# Nanobody variants against a bacterial short-chain dehydrogenase/reductase

Target, the bacterial short-chain dehydrogenase/reductase Sdr: MSINVTGKVIVITGASSGLGDATARHLAAQGARVVLGAWRLERIEAVAEAIRADGGEALALKTDVTRADQVKALVRLAVDSFGRVDVMINNAGLMPHSPLVRPTRQEL

Starting nanobody, numbered sequentially along its chain: EVQLVESGGGLVQAGGSLRLSCVASGIDYDLYAMAWYRQPPGNERDWVATISNGAKYYADSVKGRFTVSRDNAKNTLYLQMNSLEPEDTATYYCWDPASAIWGQGTLVTVSS

Predicted complex (target, then binder):
């Protein structure tokens, strides 16, 4: 089952894992623009490059997801570069109580 | 520690061109996303452009006139500004999102 993500901007933390990789590529293939945050920049940049090579749009930013300021910078990059953030996926396993949240009025 | 130093600002006539530079130290620049912002007098800081590896994105107000680029051997980010308009008058800043560090800014004044 797929949801319609065409034109959506999706921020993914922990995107260097195998599951994060697969999720990012799948969503991008469905027309989403993806913004990838993880500590291992070379890994998430490889994912972003593969997405762009397939005609998708992606950005990657080295992000320590335990640092609120770095997660904020990741969201700011997404809002500025792609105009919005519709979905945030926490794939790092470090945010047990956080729901998926759309950053809105403060970021725009 | 990360430091960013912008240069290349100045006074220019409408229709003219300038190239801004942002020299970075304290980071390995190769794969890092970087951005340009500007702050018009008396206004908030506005996003201008983002570069991430080979991907480049621009604010609608500067598309087709501004080009972001970088030279990794020199750890330098560039903003080429063509067809300048008085509305482009601002202090221009580079930003390293990963470290949340801003440069000091360089003033661009476009006279009509």
């Amino acid at each position: 089952m797929s949801i319609n993500v065409t034109g959506k901007v999706i921020v993914i933390t922990g995107a260097s894992s195998g599951l994060g990789d697969a999720t990012a590529r799948h969503l991008a293939a469905q027309g989403a623009r993806v913004v990838l945050g993880a500590w291992r920049l070379e890994r998430i940049e490889a994912v972003a490059e593969a997405i762009r090579a397939d005609g998708g749009e992606a950005l990657a930013l080295k992000t320590d997801v335990t640092r609120a300021d770095q997660v904020k910078a990741l969201v700011r990059l997404a809002v500025d570069s792609f105009g919005r953030v519709d979905v945030m996926i926490n794939n790092a396993g470090l945010m047990p109580h956080s729901p998926l949240v759309r950053p809105t009025r403060q970021e725009l | 520690e990360v430091q960013l130093v912008e240069s290349g600002g100045g006074l220019v006539q409408a229709g003219g061109s300038l190239r801004l530079s942002c020299v970075a130290s304290g980071i390995d620049y190769d794969l890092y996303a970087m951005a340009w912002y500007r702050q018009p007098p008396g206004n908030e800081r506005d996003w201008v452009a983002t570069i991430s590896n080979g991907a480049k994105y621009y604010a609608d107000s500067v598309k087709g006139r501004f080009t972001v680029s970088r030279d990794n051997a020199k750890n330098t980010l560039y903003l080429q500004m063509n067809s300048l308009e008085p509305e482009d008058t601002a202090t221009y800043y580079c930003w390293d999102p990963a470290s949340a560090i801003w440069g000091q800014g360089t003033l661009v004044t476009v006279s009509s």

All structures and outcomes here are computed predictions, and binding has not been measured.

Variant 1. Asn53Gln, in the binder's CDR2 loop, leaves predicted binding about the same. Asn53 hydrogen-bonds to Glu45 and Glu49 on a target helix, whereas the longer glutamine only rests against Glu45. Since losing these bonds costs so little, they probably contribute little here. The starting design remains the template, the best design so far, on which the next variant is built.

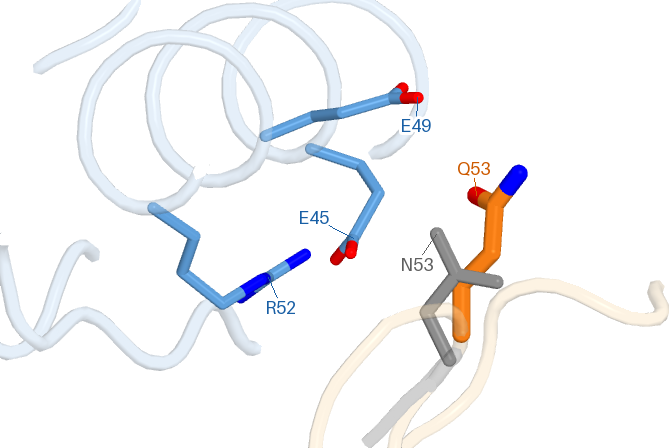
Asn53Gln near target Glu45, Glu49 and Arg52, with the old side chain gray, the new one orange and target residues blue. In every panel, a dashed line is a polar contact in that particular model; some don't hold up in repeat predictions, and the text doesn't count them.

Variant 2. Leu31Tyr/Tyr57Met/Ala98Asp is a far poorer predicted binder. In the template, Leu31 in CDR1 packs against target Leu41 and Glu42, Tyr57 in CDR2 covers target Leu59 and Phe82, and Ala98 in CDR3 grazes the surface. The variant has no reliable modelled position on the target, so its contacts cannot be read. Disturbing two nonpolar patches at once is a plausible cause, and the template stays.

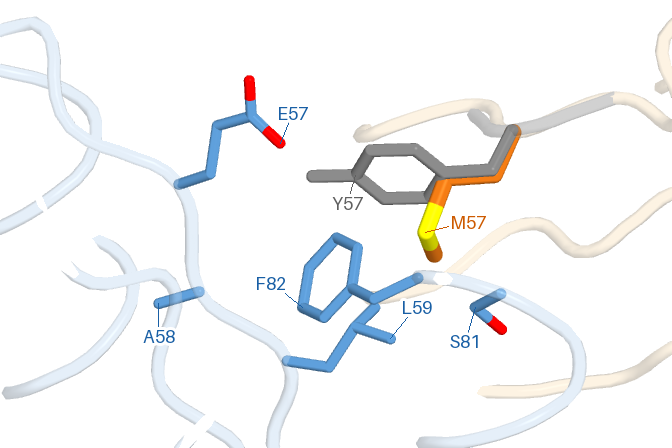
Tyr57Met overlaid on the template's pose, near target Leu59, Ser81 and Phe82.

Variant 3. Tyr32Leu/Asn53Gly/Gly54Ser is predicted to improve binding and becomes the template. Leu32 in CDR1 retains little of the tyrosine's packing on target Leu41, and Gly53 gives up the asparagine's hydrogen bonds. However, Ser54 now bonds to target Glu49 through both backbone and side chain, while binder Ser52 gains a bond to target Arg52. Glycine's flexibility may help the loop present these donors and acceptors, though no single replacement can be credited.

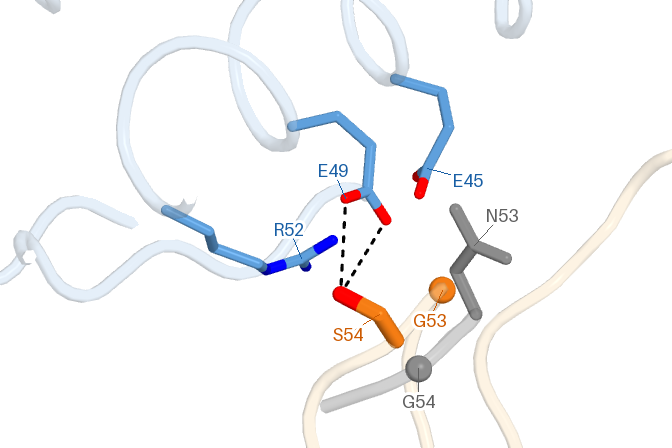
Asn53Gly/Gly54Ser beside target Glu45, Glu49 and Arg52.

Variant 4. With Asp30Val/Thr50Phe/Gly53Ser, predicted binding is severely impaired, and the template is kept. Binder Asp30 has no lasting target contact and Gly53 has only light ones, but Thr50 in CDR2 packs against target Leu77 and hydrogen-bonds to Ser81. Phenylalanine cannot make that bond and needs much more room. This makes it a reasonable suspect, although no dependable complex emerges to check.

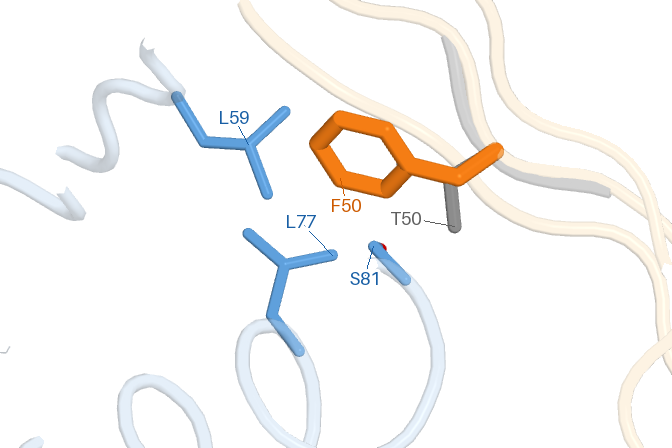
Thr50Phe superimposed on the template's pose, with target Leu59, Leu77 and Ser81.

Variant 5. Leu32Ile/Thr50Gln/Tyr57Phe is also a much poorer predicted binder and is dropped. Its placement on the target is uncertain. Glutamine can hydrogen-bond, but it may be too long to meet target Ser81 as threonine does. Phenylalanine preserves the ring that lies on target Leu59, Ser81 and Phe82, and isoleucine merely reshapes a marginal contact with Leu41, so position 50 takes the most drastic change.

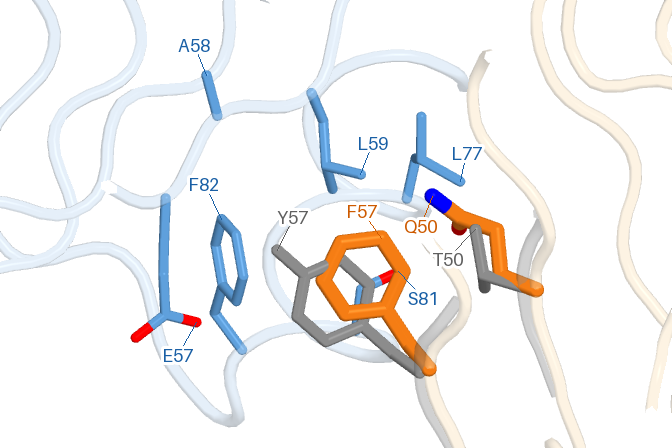
Thr50Gln/Tyr57Phe placed on the template's pose, near target Leu59, Leu77, Ser81 and Phe82.

Variant 6. Leu32Ile alone makes no appreciable difference to predicted binding. Isoleucine packs against target Leu41 and Glu45, where leucine only brushes Leu41, and binder Ser52 picks up contact with target Leu59. Extra contacts therefore need not mean a better design. The template keeps Leu32, and the loss in variant 5 now points toward its other two replacements.

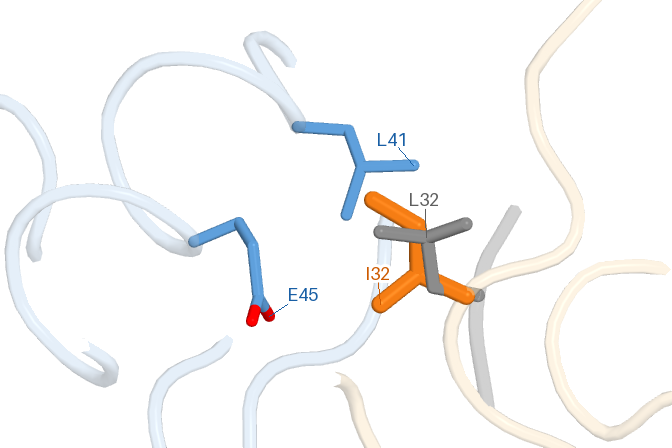
Leu32Ile next to target Leu41 and Glu45.

Variant 7. Leu32Phe/Thr50Arg/Tyr57Asn is predicted to impair binding greatly, so the template stands. The variant finds no convincing position. Arginine puts a long, charged side chain where threonine fits against target Leu77 and Ser81, while asparagine removes the aromatic cover from Leu59 and Phe82. Either could be costly, and the bulkier Phe32 near target Leu41 cannot be excluded.

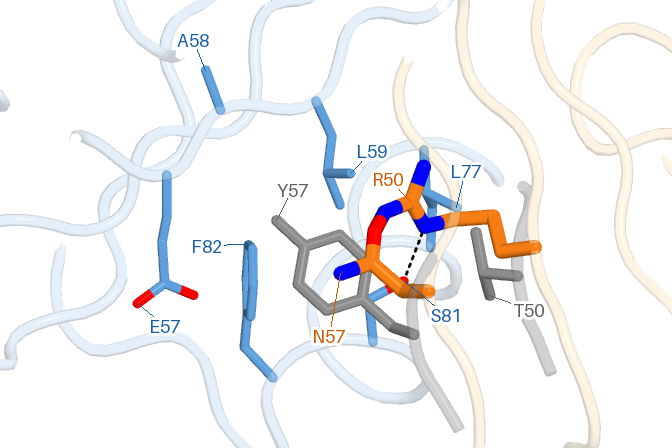
Thr50Arg/Tyr57Asn with target Leu59, Leu77, Ser81 and Phe82.

Variant 8. The single CDR2 replacement Ser52Gln gives a better predicted binder and is carried forward. Serine already hydrogen-bonds to target Arg52 and to the backbone of Ala60. Glutamine keeps these bonds, adds one to Glu45, and packs against Glu45 and Ala60. Its longer, polar-tipped side chain seems well suited to spanning the target's helix and neighboring strand. Elsewhere, binder Thr50 gains packing on target Leu59, and binder Trp95 loses it on Ala73.

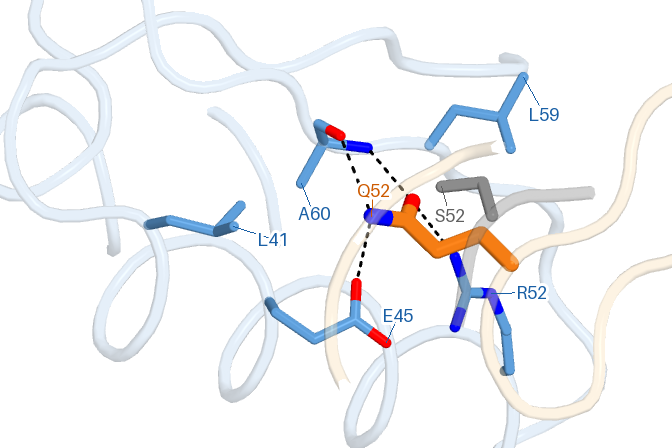
Ser52Gln among target Glu45, Arg52, Leu59 and Ala60.

Variant 9. Gln52Phe yields a far poorer predicted binder, with no trustworthy docked arrangement, and Gln52 is retained. A phenyl ring cannot form glutamine's side-chain hydrogen bonds, and it may crowd the space between target Glu45, Arg52 and Ala60. This replacement stands alone, so the loss belongs to it. The site appears to favor suitable polar groups over sheer bulk.

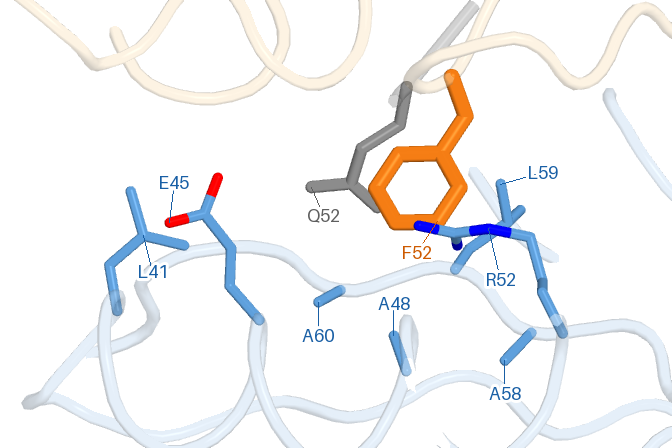
Gln52Phe surrounded by target Glu45, Arg52, Leu59 and Ala60.

Variant 10. Leu31Val/Gly53Leu/Ala55Gly strongly impairs predicted binding and is set aside. Valine shortens a side chain that packs against target Leu41, Glu42 and Glu45, and Gly55 removes the methyl group resting on target Arg52. Leu53 brings a nonpolar group close to the charged Glu45, Glu49 and Arg52. With the modelled complex uncertain, these possible causes cannot be separated.

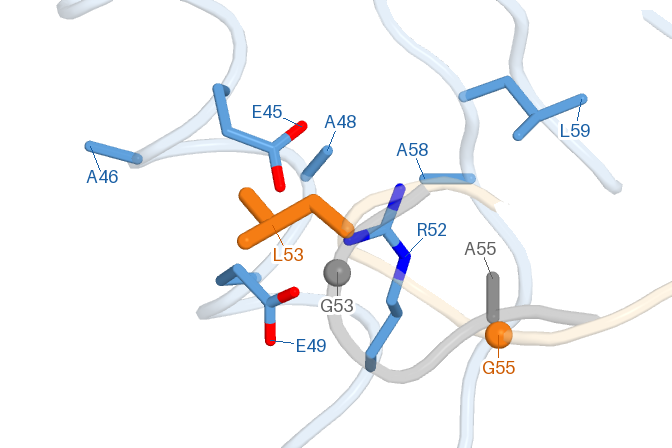
Gly53Leu/Ala55Gly overlaid on the template's pose, along target Glu45, Glu49 and Arg52.

Variant 11. Predicted binding is greatly impaired by Leu31Gly/Gln52Phe/Gly53Ala, and the template is unchanged. No reliable complex is obtained, just as with Gln52Phe alone, so that replacement could explain the whole result. Gly31 also removes the side chain that meets target Leu41, but the variant says little about positions 31 or 53 individually.

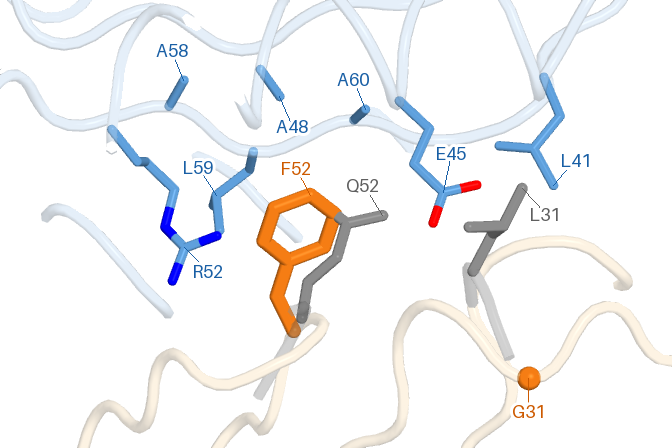
Leu31Gly/Gln52Phe with target Leu41, Glu45, Arg52 and Ala60.

Variant 12. Gln52Ser/Ser54Lys/Tyr57Phe is a much poorer predicted binder and is not kept. Ser52 undoes the gain of variant 8, losing contact with target Glu45 and the side-chain bond to Arg52. Lys54 might be expected to pair with target Glu49, yet it only skims that residue, and serine's hydrogen bonds disappear. Phe57 preserves the packing on target Leu59, Ser81 and Phe82, which suggests that the trouble lies mainly at positions 52 and 54.

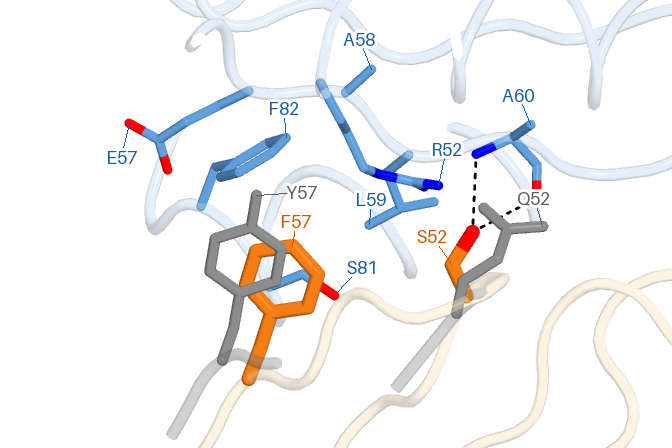
Gln52Ser/Tyr57Phe near target Arg52, Leu59, Ala60 and Phe82.

Variant 13. Gln52Ser/Ser54Glu/Ala98Thr is predicted to impair binding heavily, leaving the template in place. Ser52 again falls short of target Glu45, and Glu54 loses the bonds to target Glu49, whose like charge may repel it. Thr98 gains packing and a backbone hydrogen bond at target Lys62, without rescuing the design. Long side chains of either charge at position 54 have now failed to reproduce serine's bonds.

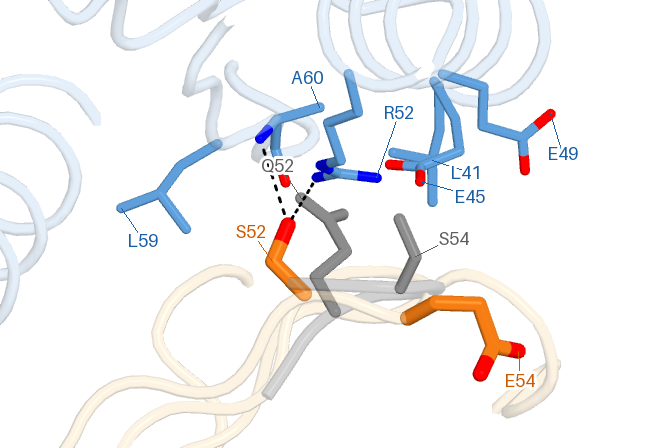
Gln52Ser/Ser54Glu beside target Glu45, Glu49, Arg52 and Ala60.

Variant 14. Gln52Phe/Ser54Tyr/Ala98Trp makes a far poorer predicted binder and is discarded. Large rings replace the polar residues that bond to target Glu45, Glu49 and Arg52, as well as the alanine lying lightly against Leu61 and Lys62. The binder's position becomes uncertain, but Phe52 causes that on its own, so Tyr54 and Trp98 cannot be judged separately.

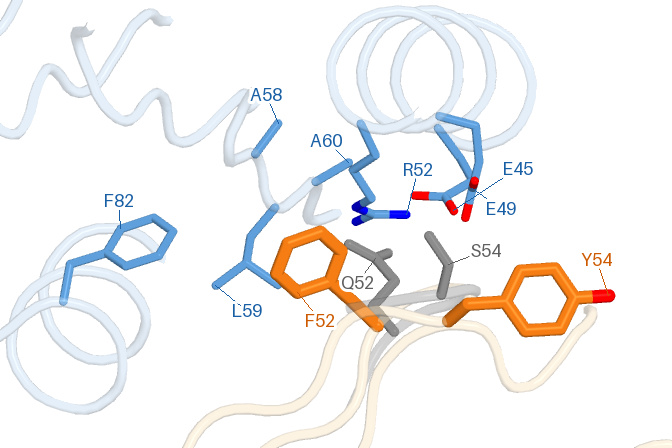
Gln52Phe/Ser54Tyr set onto the template's pose, with target Glu45, Glu49, Arg52 and Ala60.

Variant 15. For Ala33Glu/Thr50Ile/Ser54Ala, the prediction is badly impaired binding, with no credible complex, and the template holds. Glutamate introduces a charge where Ala33 in CDR1 packs against the nonpolar target Leu77. The other replacements remove the hydroxyls that bond to target Ser81 and Glu49. Isoleucine keeps threonine's branched shape, hinting that shape alone may be insufficient, although any of the three could be responsible.

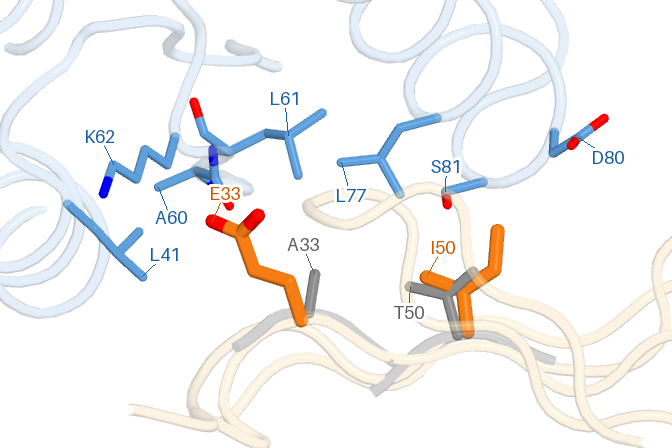
Ala33Glu/Thr50Ile superimposed on the template's pose, near target Leu61, Leu77 and Ser81.

Variant 16. Asp28Thr/Tyr29Ile/Ala100Leu is a better predicted binder and takes over as the template. CDR1 positions 28 and 29 make no persistent target contact before or after. In CDR3, Leu100 reaches target Asp69, which alanine does not, perhaps extending the interface's edge. Binder Tyr57 gains a hydrogen bond to target Glu57, and binder Trp95 regains Ala73. Gln52 loses its bond to target Glu45 but still packs there, so that bond appears dispensable. Leu100 offers the most direct explanation, though it is not tested alone.

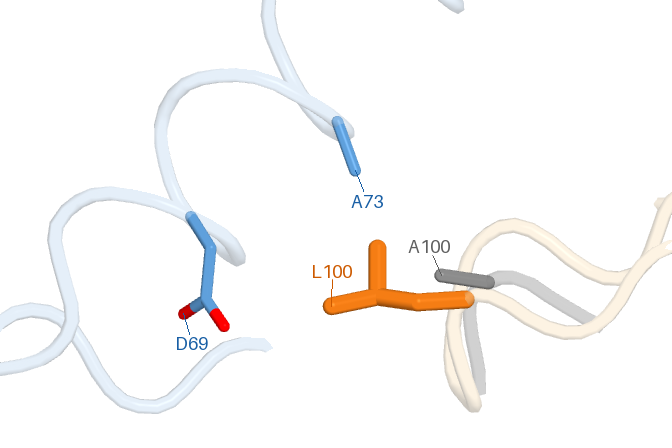
Ala100Leu beside target Asp69 and Ala73.

Variant 17. Gln52Lys/Gly53Ser/Tyr57Phe is predicted to impair binding severely and is not adopted. No dependable arrangement is found. Lysine cannot accept a side-chain hydrogen bond as glutamine can, and it brings positive charge toward target Arg52. Ser53 may restrict the loop, while Phe57 lacks the hydroxyl available for bonding to target Glu57. Their separate effects remain unknown.

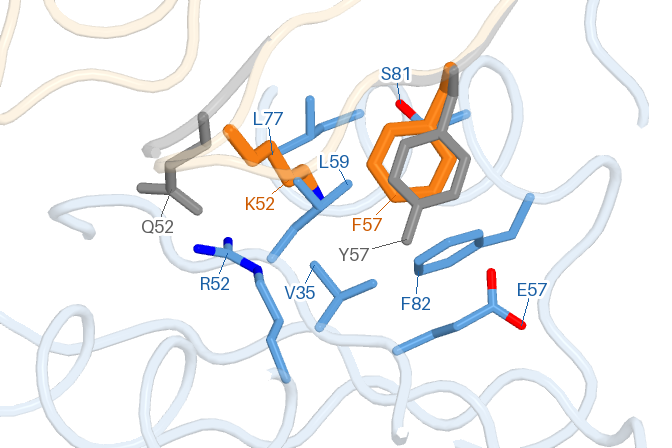
Gln52Lys/Tyr57Phe laid onto the template's pose, near target Arg52, Glu57, Leu59 and Phe82.

Variant 16 is the best design overall, a far better predicted binder than the start, with a confidently modelled interface. It carries Asp28Thr/Tyr29Ile/Tyr32Leu/Ser52Gln/Asn53Gly/Gly54Ser/Ala100Leu.

Final sequence: EVQLVESGGGLVQAGGSLRLSCVASGITIDLLAMAWYRQPPGNERDWVATIQGSAKYYADSVKGRFTVSRDNAKNTLYLQMNSLEPEDTATYYCWDPASLIWGQGTLVTVSS

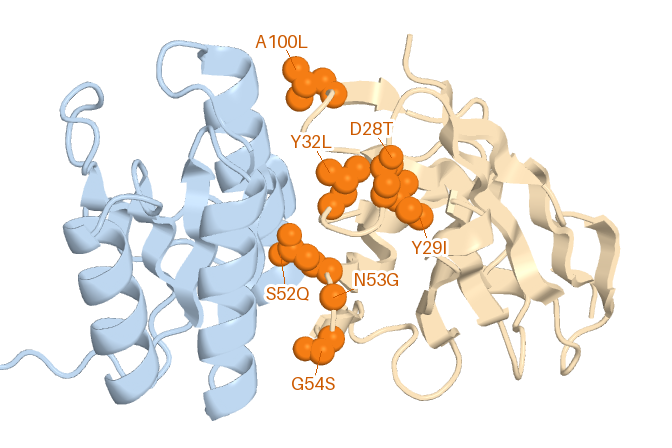
The final complex, with the target pale blue, the binder pale orange and side chains that differ from the start as orange spheres.

Against this target, the predictions favor precisely sized polar side chains in CDR2. The clearest evidence is for binder Gln52, which links target Arg52 with the Ala60 backbone and packs on Glu45. Ser54 bonds to target Glu49, with Gly53 beside it, and Thr50 bonds to target Ser81. Every variant replacing Thr50 or Ser54 fares much worse, though always with other changes present.

Around this polar center, the models favor nonpolar and aromatic packing: binder Leu31 on target Leu41, Ala33 on Leu77, Ala55 on Arg52, Tyr57 on Leu59 and Phe82, and Leu100 at Asp69. Binder Tyr37, Trp47, Trp95 and Trp102 cover the target helix from Ala73 to Ser81, with Tyr37 bonding to Arg76 and Asp80, while Pro97 meets target Leu61. These five are never varied, so only their modelled contacts argue for keeping them.

The predictions speak most clearly against phenylalanine at binder position 52. More tentatively, they disfavor lysine there, larger residues at 50, long charged ones at 54, a charge at 33, and loss of the ring at 57.